# Editing a minibinder against an AraC effector-binding domain-containing protein from Macrococcus

Target sequence: MTYKVVSLGAFYLSGLKREFTTETMGEIKPLWDDLEQNGTLADLQTLNDVDTLKGHIGACIKTEPSEHLSYLISVATIEPHEKYETAYIPASEWVVFDAIGPIPTAIQETFEYIYGTWFKDAPFRPLQTTDLEFYPLDMYFETENPKVEIWIPVERK

Starting binder: MTEEEERLFRRLLRAIRHGDPAFAENALRELEEEYGEDPEALPEPLREMREAALELVERAEREQ

Backbone model:
């Protein structure tokens, strides 16, 4: 599996943050569907002003207590916005992998490869901020083989 | 946490995030190979993710 390296300055993820447990993780997919149907994803898109990340972003954020996973459905913005919750993303390098195929299976398999195999011999280590599940706006034009990008913030070893 | 601990933390997080008991089992197996059976020796974030992954696997086994 090939990857590319991208450097980005700092930015924000602006969107909706929801808490999940291991028992409620199946509800993330319906949440995306609800936000599409009620117009929230379209509204978020109007705020999306980071050109390298034009599209929607799902991100897992560590929380306390550890039984809760915080998930942010968002867009990348240069500044925080009052209407939405925000997470600050520091400037860093990123390694980017394509997850091509049926969702969520393609995403699951790509992450398993990255953390189960690729990082063992990679010249990078992952930073503690957050990985991005990046859904490019143009993925809606590809109906048979959609492409999501997995962005991992890294530093060189 | 060390580089290997961070990688394993991320592997567990992703298996839990996506609800994948097979990938959770794979991550748990590697964790045990690297750090043995002493959960108190693990950094707290990694110990907590181990416990969540074990619950995911146990739930999947009950539903079979």
């Amino acid at each position: 599996m090939t990857y590319k390296v991208v450097s980005l300055g700092a930015f924000y993820l602006s969107g909706l943050k929801r808490e999940f447990t291991t028992e409620t993780m199946g509800e993330i997919k319906p949440l995306w569907d609800d936000l599409e149907q009620n117009g929230t994803l379209a509204d978020l898109q109007t705020l999306n002003d980071v050109d390298t990340l034009k599209g929607h972003i799902g991100a897992c954020i560590k929380t306390e207590p550890s039984e809760h996973l915080s998930y942010l459905i968002s867009v990348a913005t240069i500044e925080p916005h009052e209407k939405y919750e925000t997470a600050y993303i520091p400037a860093s390098e990123w390694v980017v992998f394509d997850a091509i195929g049926p969702i969520p299976t393609a995403i699951q398999e790509t992450f398993e490869y990255i953390y189960g195999t690729w990082f063992k011999d990679a010249p990078f280590r992952p930073l503690q901020t957050t990985d991005l599940e990046f859904y490019p706006l143009d993925m809606y034009f590809e109906t048979e083989n959609p492409k999501v990008e997995i962005w991992i913030p890294v530093e060189r070893k | 946490m060390t580089e290997e601990e961070e990688r394993l933390f991320r592997r567990l997080l992703r298996a839990i995030r996506h609800g994948d008991p097979a990938f959770a089992e794979n991550a748990l197996r590697e964790l045990e190979e690297e750090y043995g059976e002493d959960p108190e020796a693990l950094p707290e974030p990694l110990r907590e993710m181990r416990e969540a992954a074990l619950e995911l696997v146990e739930r999947a086994e009950r539903e079979q």

All structures here are computed, and every call of stronger or weaker binding is a prediction rather than a measurement.

## E25R and E30D

With E25R and E30D together, the mutant is expected to be a weaker binder than the parent, meaning the best design so far. Both sit on binder helix 2, where E25 has no steady target contact and E30 forms a salt bridge with target K120. The shorter aspartate might not reach that lysine, but the mutant cannot be placed reliably, and neither edit can be singled out.

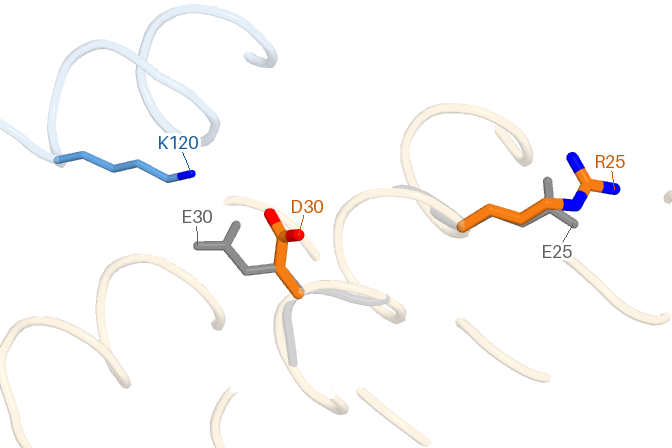
E30D and E25R overlaid on the parent's pose with target K120, showing old side chains in gray, new ones in orange and target residues in blue. These views use one predicted model apiece and draw its polar contacts as dashes; only those that persist from model to model count as bonds in the text.

## L56I

L56I is expected to give a weaker binder. L56, on binder helix 3, makes no lasting contact with the target, and the mutant's pose is uncertain. Isoleucine branches closer to the backbone and suits helices less well, but the contacts offer no explanation.

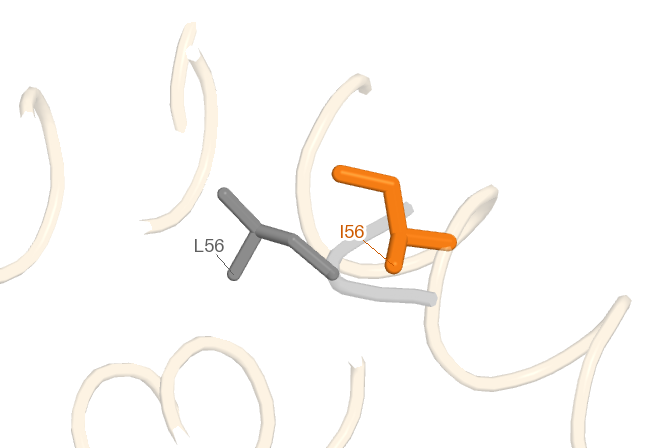
L56I, with no target residue near enough to draw.

## E6R

The prediction for E6R is a weaker binder. On binder helix 1, E6 forms a salt bridge with target K62 and hydrogen-bonds to target Q128. Arginine would put a positive charge beside that lysine, a plausible cost, though there is no dependable pose to check.

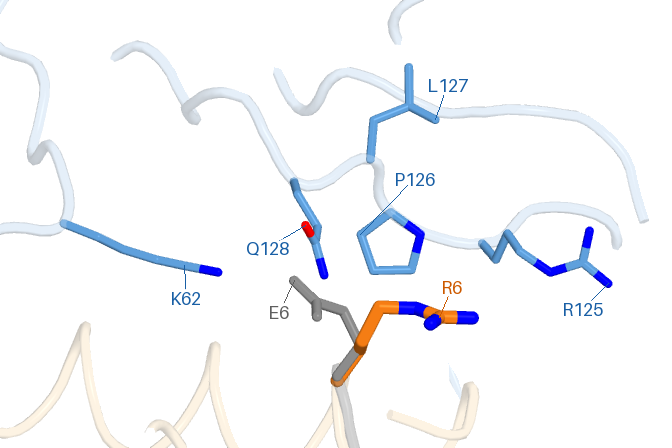
E6R overlaid on the parent's pose, with target K62, R125 and Q128.

## E3W and E6R

Pairing E3W with E6R is also expected to make a weaker binder. Binder E3, early in helix 1, forms salt bridges with target R125 and K157, which tryptophan cannot do. The pair removes two acids facing basic residues and leaves the pose unresolved. Since E6R is unfavorable alone, the tryptophan's own effect is unknown.

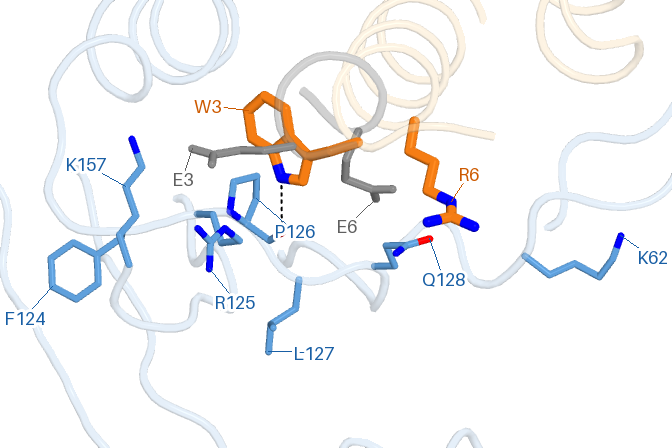
E3W and E6R with target K62, R125, Q128 and K157.

## R10I and H18D

This mutant, carrying R10I and H18D on helix 1, is expected to be a weaker binder. Binder R10 lies against target Y115, hydrogen-bonds to the L127 backbone and pairs with D131, while binder H18 rests on target I107 and Q108. Isoleucine cannot make those polar bonds, and aspartate brings charge to a partly nonpolar spot. Either could matter, and no trustworthy pose emerges.

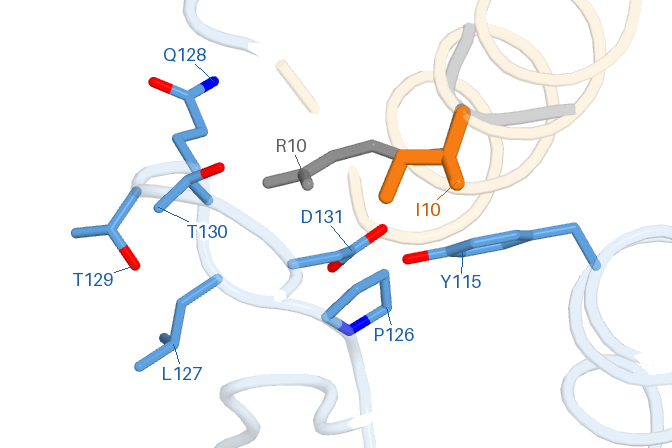
R10I overlaid on the parent's pose, with target Y115, L127 and D131.

## R11D

A weaker binder is expected from R11D. Binder R11 forms a salt bridge with target E112 and lies across Y115 and G116. Aspartate probably turns that attraction into repulsion and covers less surface, although the mutant's placement is too uncertain to confirm it.

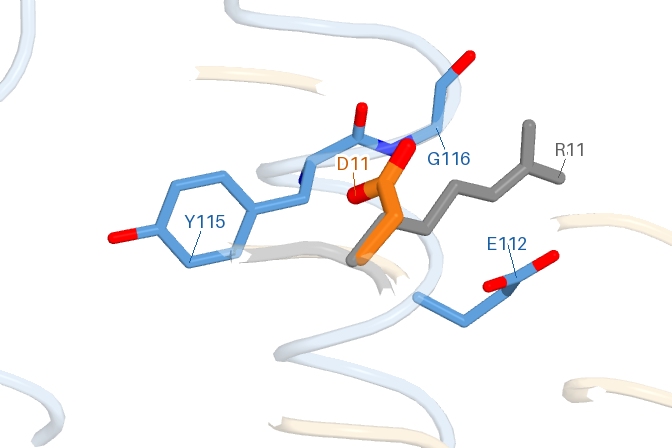
R11D overlaid on the parent's pose, with target E112, Y115 and G116.

## I16Y

I16Y is expected to leave the design a weaker binder. Binder I16, on helix 1, makes a nonpolar contact with target M25. Tyrosine may be too bulky or too polar there, but without a credible pose that remains a guess.

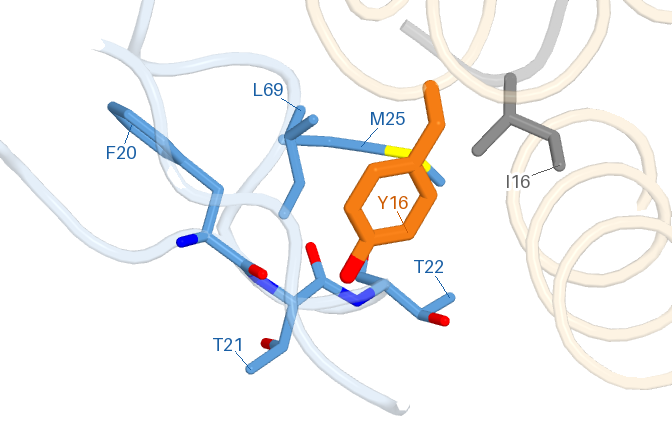
I16Y with target T22, M25 and L69.

## R7A

The R7A mutant is expected to be a weaker binder. Binder R7 stretches over target Y115, F119 and K120 and hydrogen-bonds to the Y115 backbone. Alanine would relieve the like-charge pairing with K120, but give up the bond and most of the packing. Again the pose is unreliable. That has happened even with an edit away from the interface, so the starting design may simply be easy to unsettle.

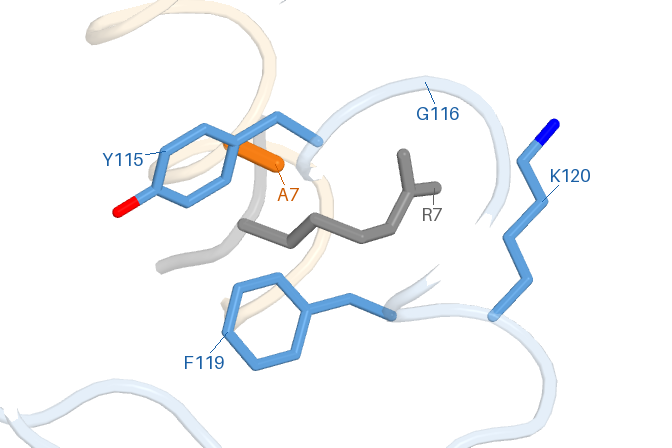
R7A with target Y115, F119 and K120.

## E3D

E3D is expected to make a much stronger binder, and it becomes the parent. Binder D3 keeps the packing and salt bridge with target R125 but drops the bridge to K157, and binder H18 loses touch with target I107. The shorter acid may seat the start of helix 1 more comfortably, though these contacts do not explain so large a gain.

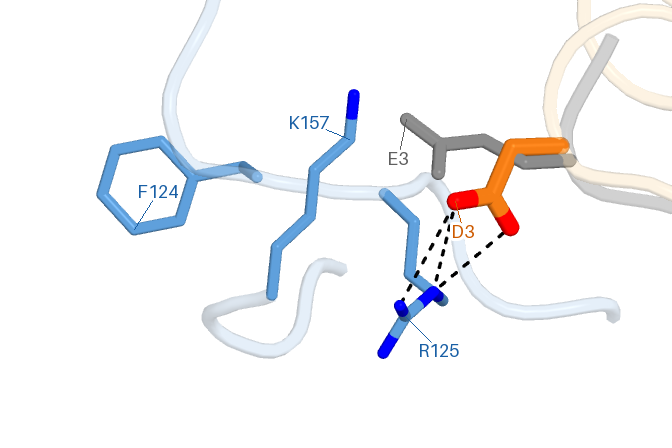
E3D with target F124, R125 and K157.

## E48L

With E48L added to the D3 parent, the design is expected to be a much weaker binder. E48, on binder helix 3, sits against target S66 and shares a backbone hydrogen bond with it. In the mutant the binder shifts, L48 only grazes target G116 and T117, and binder R59 loses its hydrogen bond to target T22. The glutamate may help hold helix 3 against this polar loop.

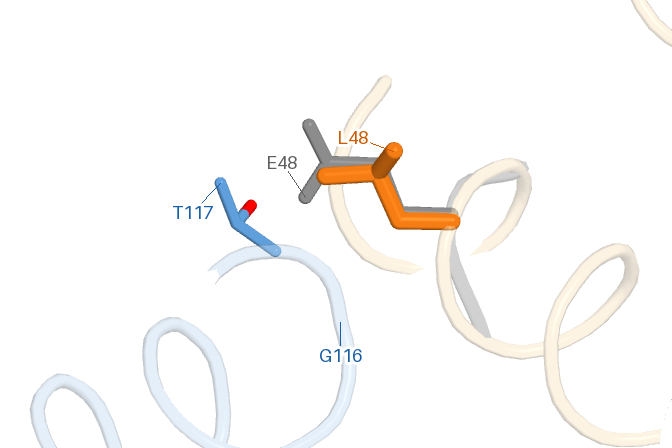
E48L with target G116 and T117, the parent overlaid on the mutant's pose.

## A52I

A52I is likewise expected to give a much weaker binder. Binder A52, on helix 3, just brushes target T22. A larger, branched side chain could crowd that loop or disturb the binder's own helices, but the pose is too doubtful to tell.

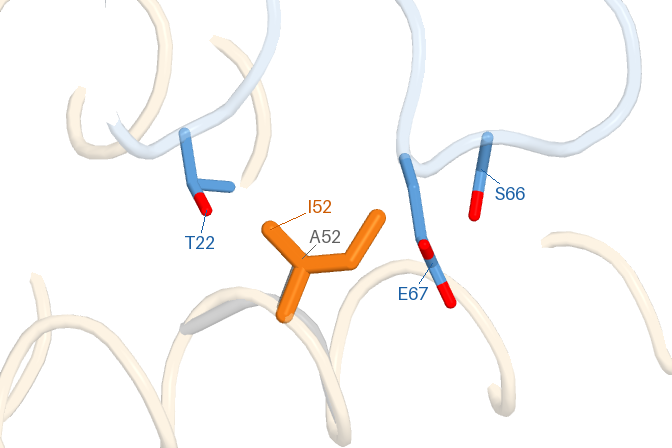
A52I overlaid on the parent's pose, with target T22, S66 and E67.

## R14K and E48D

R14K and E48D both preserve charge, and together they are expected to produce a much weaker binder. Binder R14, on helix 1, lies against target F111 and Y115 and bridges to D131 and E133. Lysine lacks its flat, multiply bonding tip, while D48 has less reach than the glutamate beside target S66. Shape may matter at either site, but no reliable pose results and the edits are not separated.

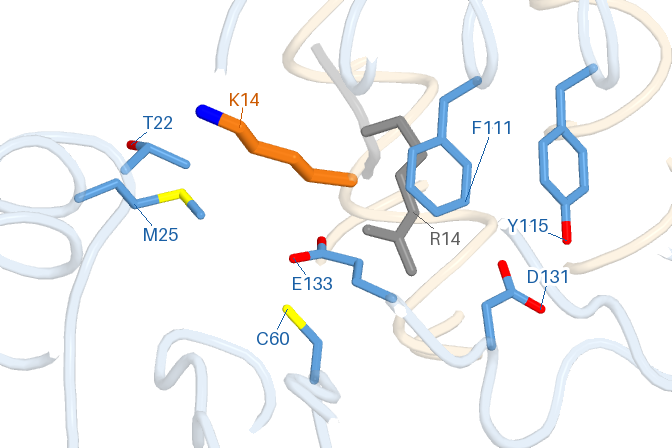
R14K with target F111, Y115, D131 and E133.

## R7L and R17I

Expect a weaker binder from R7L with R17I, both on helix 1. Binder L7 still covers target Y115 and F119, but loses the backbone hydrogen bond and the contact with K120. Binder I17 keeps target I28, C60 and Y71, while giving up L69, the hydrogen bond to Y71 and the salt bridge with E133. New contacts appear elsewhere, including binder R10 bonding to target Y115, as others vanish. Nonpolar packing apparently does not replace the polar tip of one or both arginines.

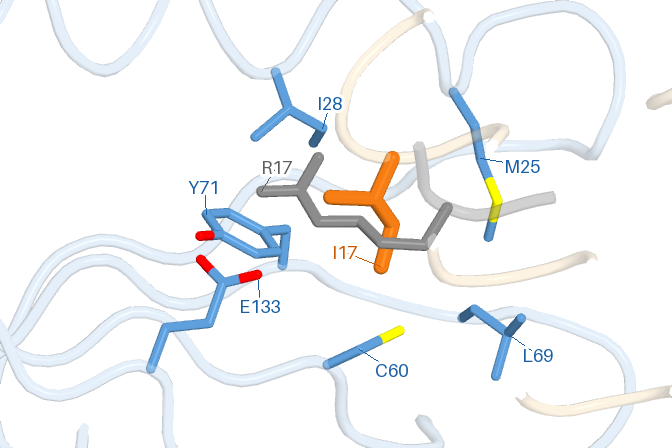
R17I with target I28, C60, L69, Y71 and E133.

## R14H and H18L

The mutant with R14H and H18L is expected to be a stronger binder, so both edits join D3 in the parent. Binder H14 stays against target F111 and Y115, trading the salt bridges with D131 and E133 for packing and a hydrogen bond to D131. Where H18 touched only target Q108, L18 also reaches I107 and F111 and adds a backbone hydrogen bond with Q108.

Elsewhere, binder L13, D20 and M49 gain contacts with target C60, Q108 and K62, respectively. A compact ring and a leucine may fit this largely nonpolar patch more snugly, but the credit belongs to the pair.

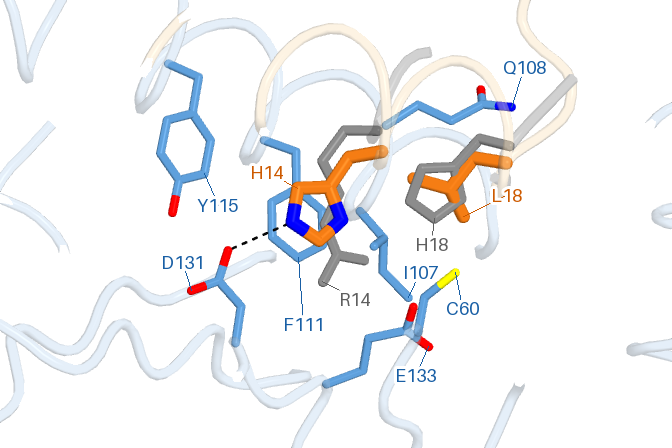
R14H and H18L with target I107, Q108, F111, Y115, D131 and E133.

## E25R

On its own in the new parent, E25R is expected to yield a weaker binder. Neither residue at binder position 25 makes a steady target contact, yet the binder adopts a different pose. The charge reversal may act indirectly, as no local contact accounts for it.

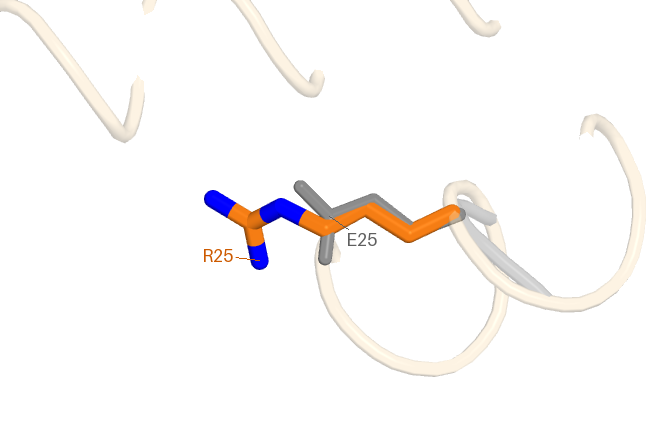
E25R with the parent overlaid on the mutant's pose and no target residue near enough to draw.

## E30D and L56I

Combining E30D and L56I is expected to leave binding about the same, and the parent stays. Binder D30 gives up the salt bridge with target K120 and only skims it and Y115, while binder I56 gains contact with target T22. Binder E6 picks up target P126 and Q128, and binder L18 loses target F111. These changes may offset one another. L56I was unfavorable alone in the starting design, so its effect seems to depend on context.

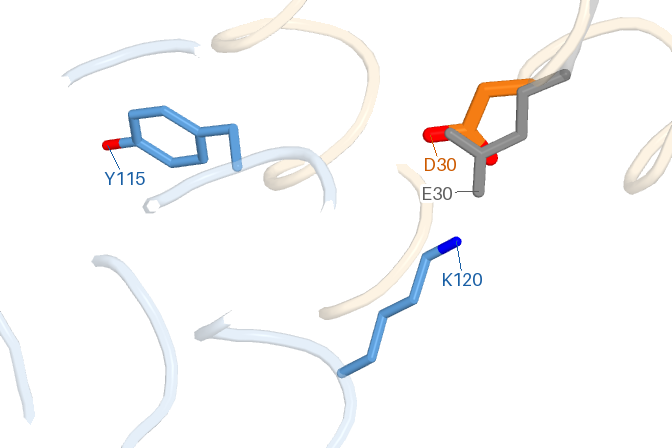
E30D with target Y115 and K120.

## E48R

For E48R, the expected result is a weaker binder. In this parent, binder E48 forms a salt bridge with target K62. In the mutant the pose shifts, R48 ends up against target K120, and binder F9 and M49 both lose K62. Charge repulsion could contribute, but since leucine also displaced the binder, losing the glutamate may be the common cause.

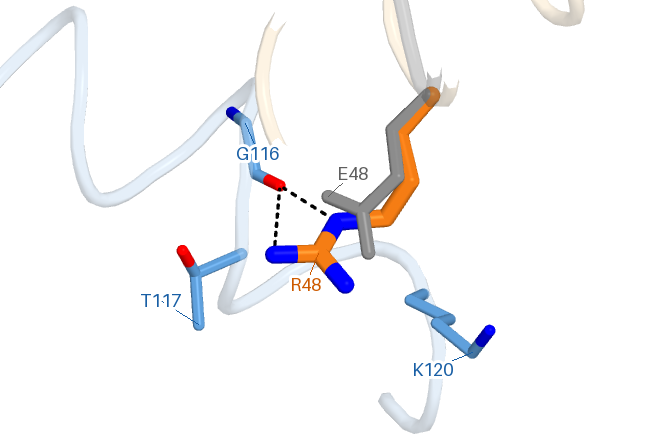
E48R with target G116, T117 and K120, the parent overlaid on the mutant's pose.

## A24V

A24V is expected to bind about as well as the parent and is not kept. Neither side chain at this helix 2 position has a steady target contact. Binder R10 gains a hydrogen bond to the target T129 backbone, while binder L18, D20 and N26 each lose a contact, with no apparent net effect.

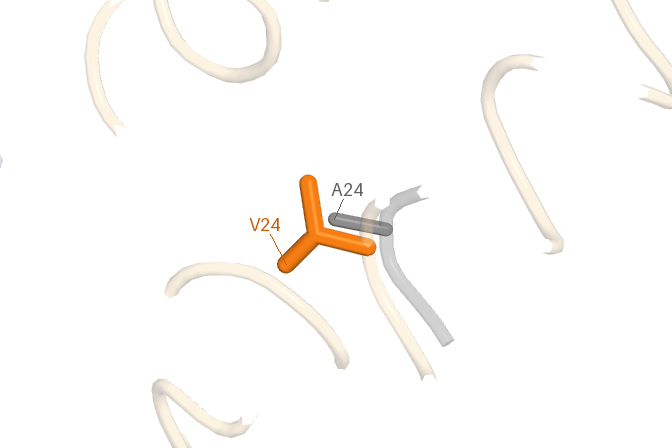
A24V, with no target residue near enough to draw.

## E25R and E30D in the D3, H14, L18 parent

Here E25R with E30D is expected to give a much weaker binder. Neither new residue holds a target contact, so the salt bridge with target K120 is gone. Binder D3 also loses its packing against target R125, and binder R7 its hydrogen bond to the target Y115 backbone. E25R is unfavorable alone and E30D is tolerated alongside L56I, so R25 probably contributes, with D30 perhaps compounding the loss.

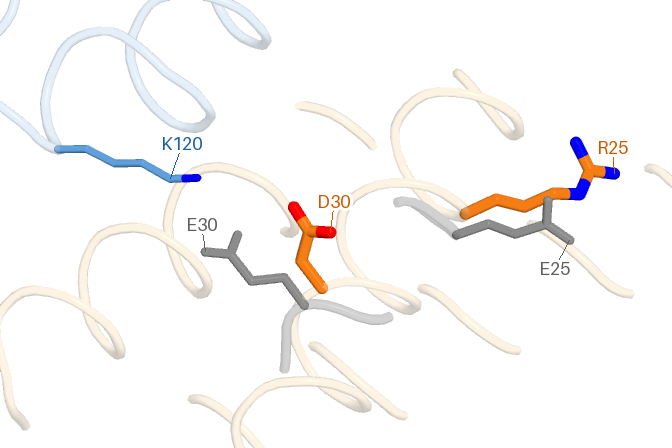
E30D and E25R with target K120.

## What this target wants from a binder

The best design carries E3D, R14H and H18L, and is expected to be a much stronger binder than the starting design.

Final binder: MTDEEERLFRRLLHAIRLGDPAFAENALRELEEEYGEDPEALPEPLREMREAALELVERAEREQ

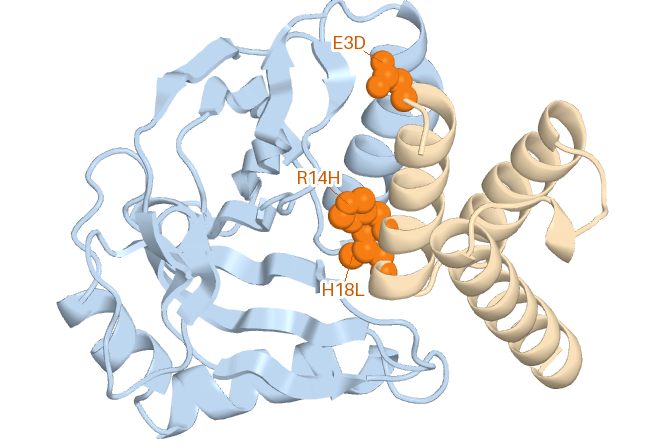
The final complex, with the target in pale blue, the binder in pale orange and side chains that differ from the start as orange spheres.

Binder helix 1 carries most of the modelled interface. The predictions favor aspartate at position 3, facing target R125, and histidine at 14 together with leucine at 18, over the target's I107, F111 and Y115 patch. They also favor keeping binder R7, R10, R11 and R17, which combine packing with polar bonds to the target's Y115 backbone, D131, E112 and E133, respectively. R10 and R17 were changed only in pairs, so their individual roles are less certain. Nonpolar binder L13 and I16 cover target L69.

On helix 3, the predictions favor glutamate at binder position 48, near target K62, and alanine over isoleucine at 52. Binder F23 and E30 add contacts from helix 2, though the E30 salt bridge can be lost without a predicted cost when L56I is present.

The predictions argue against arginine at binder positions 6, 25 and 48, aspartate at 11, tyrosine at 16, and stripping the polar tips from R7 and R17 together. Many of those mutants lack a dependable pose, so their ranking is better supported than the chemistry offered to explain it.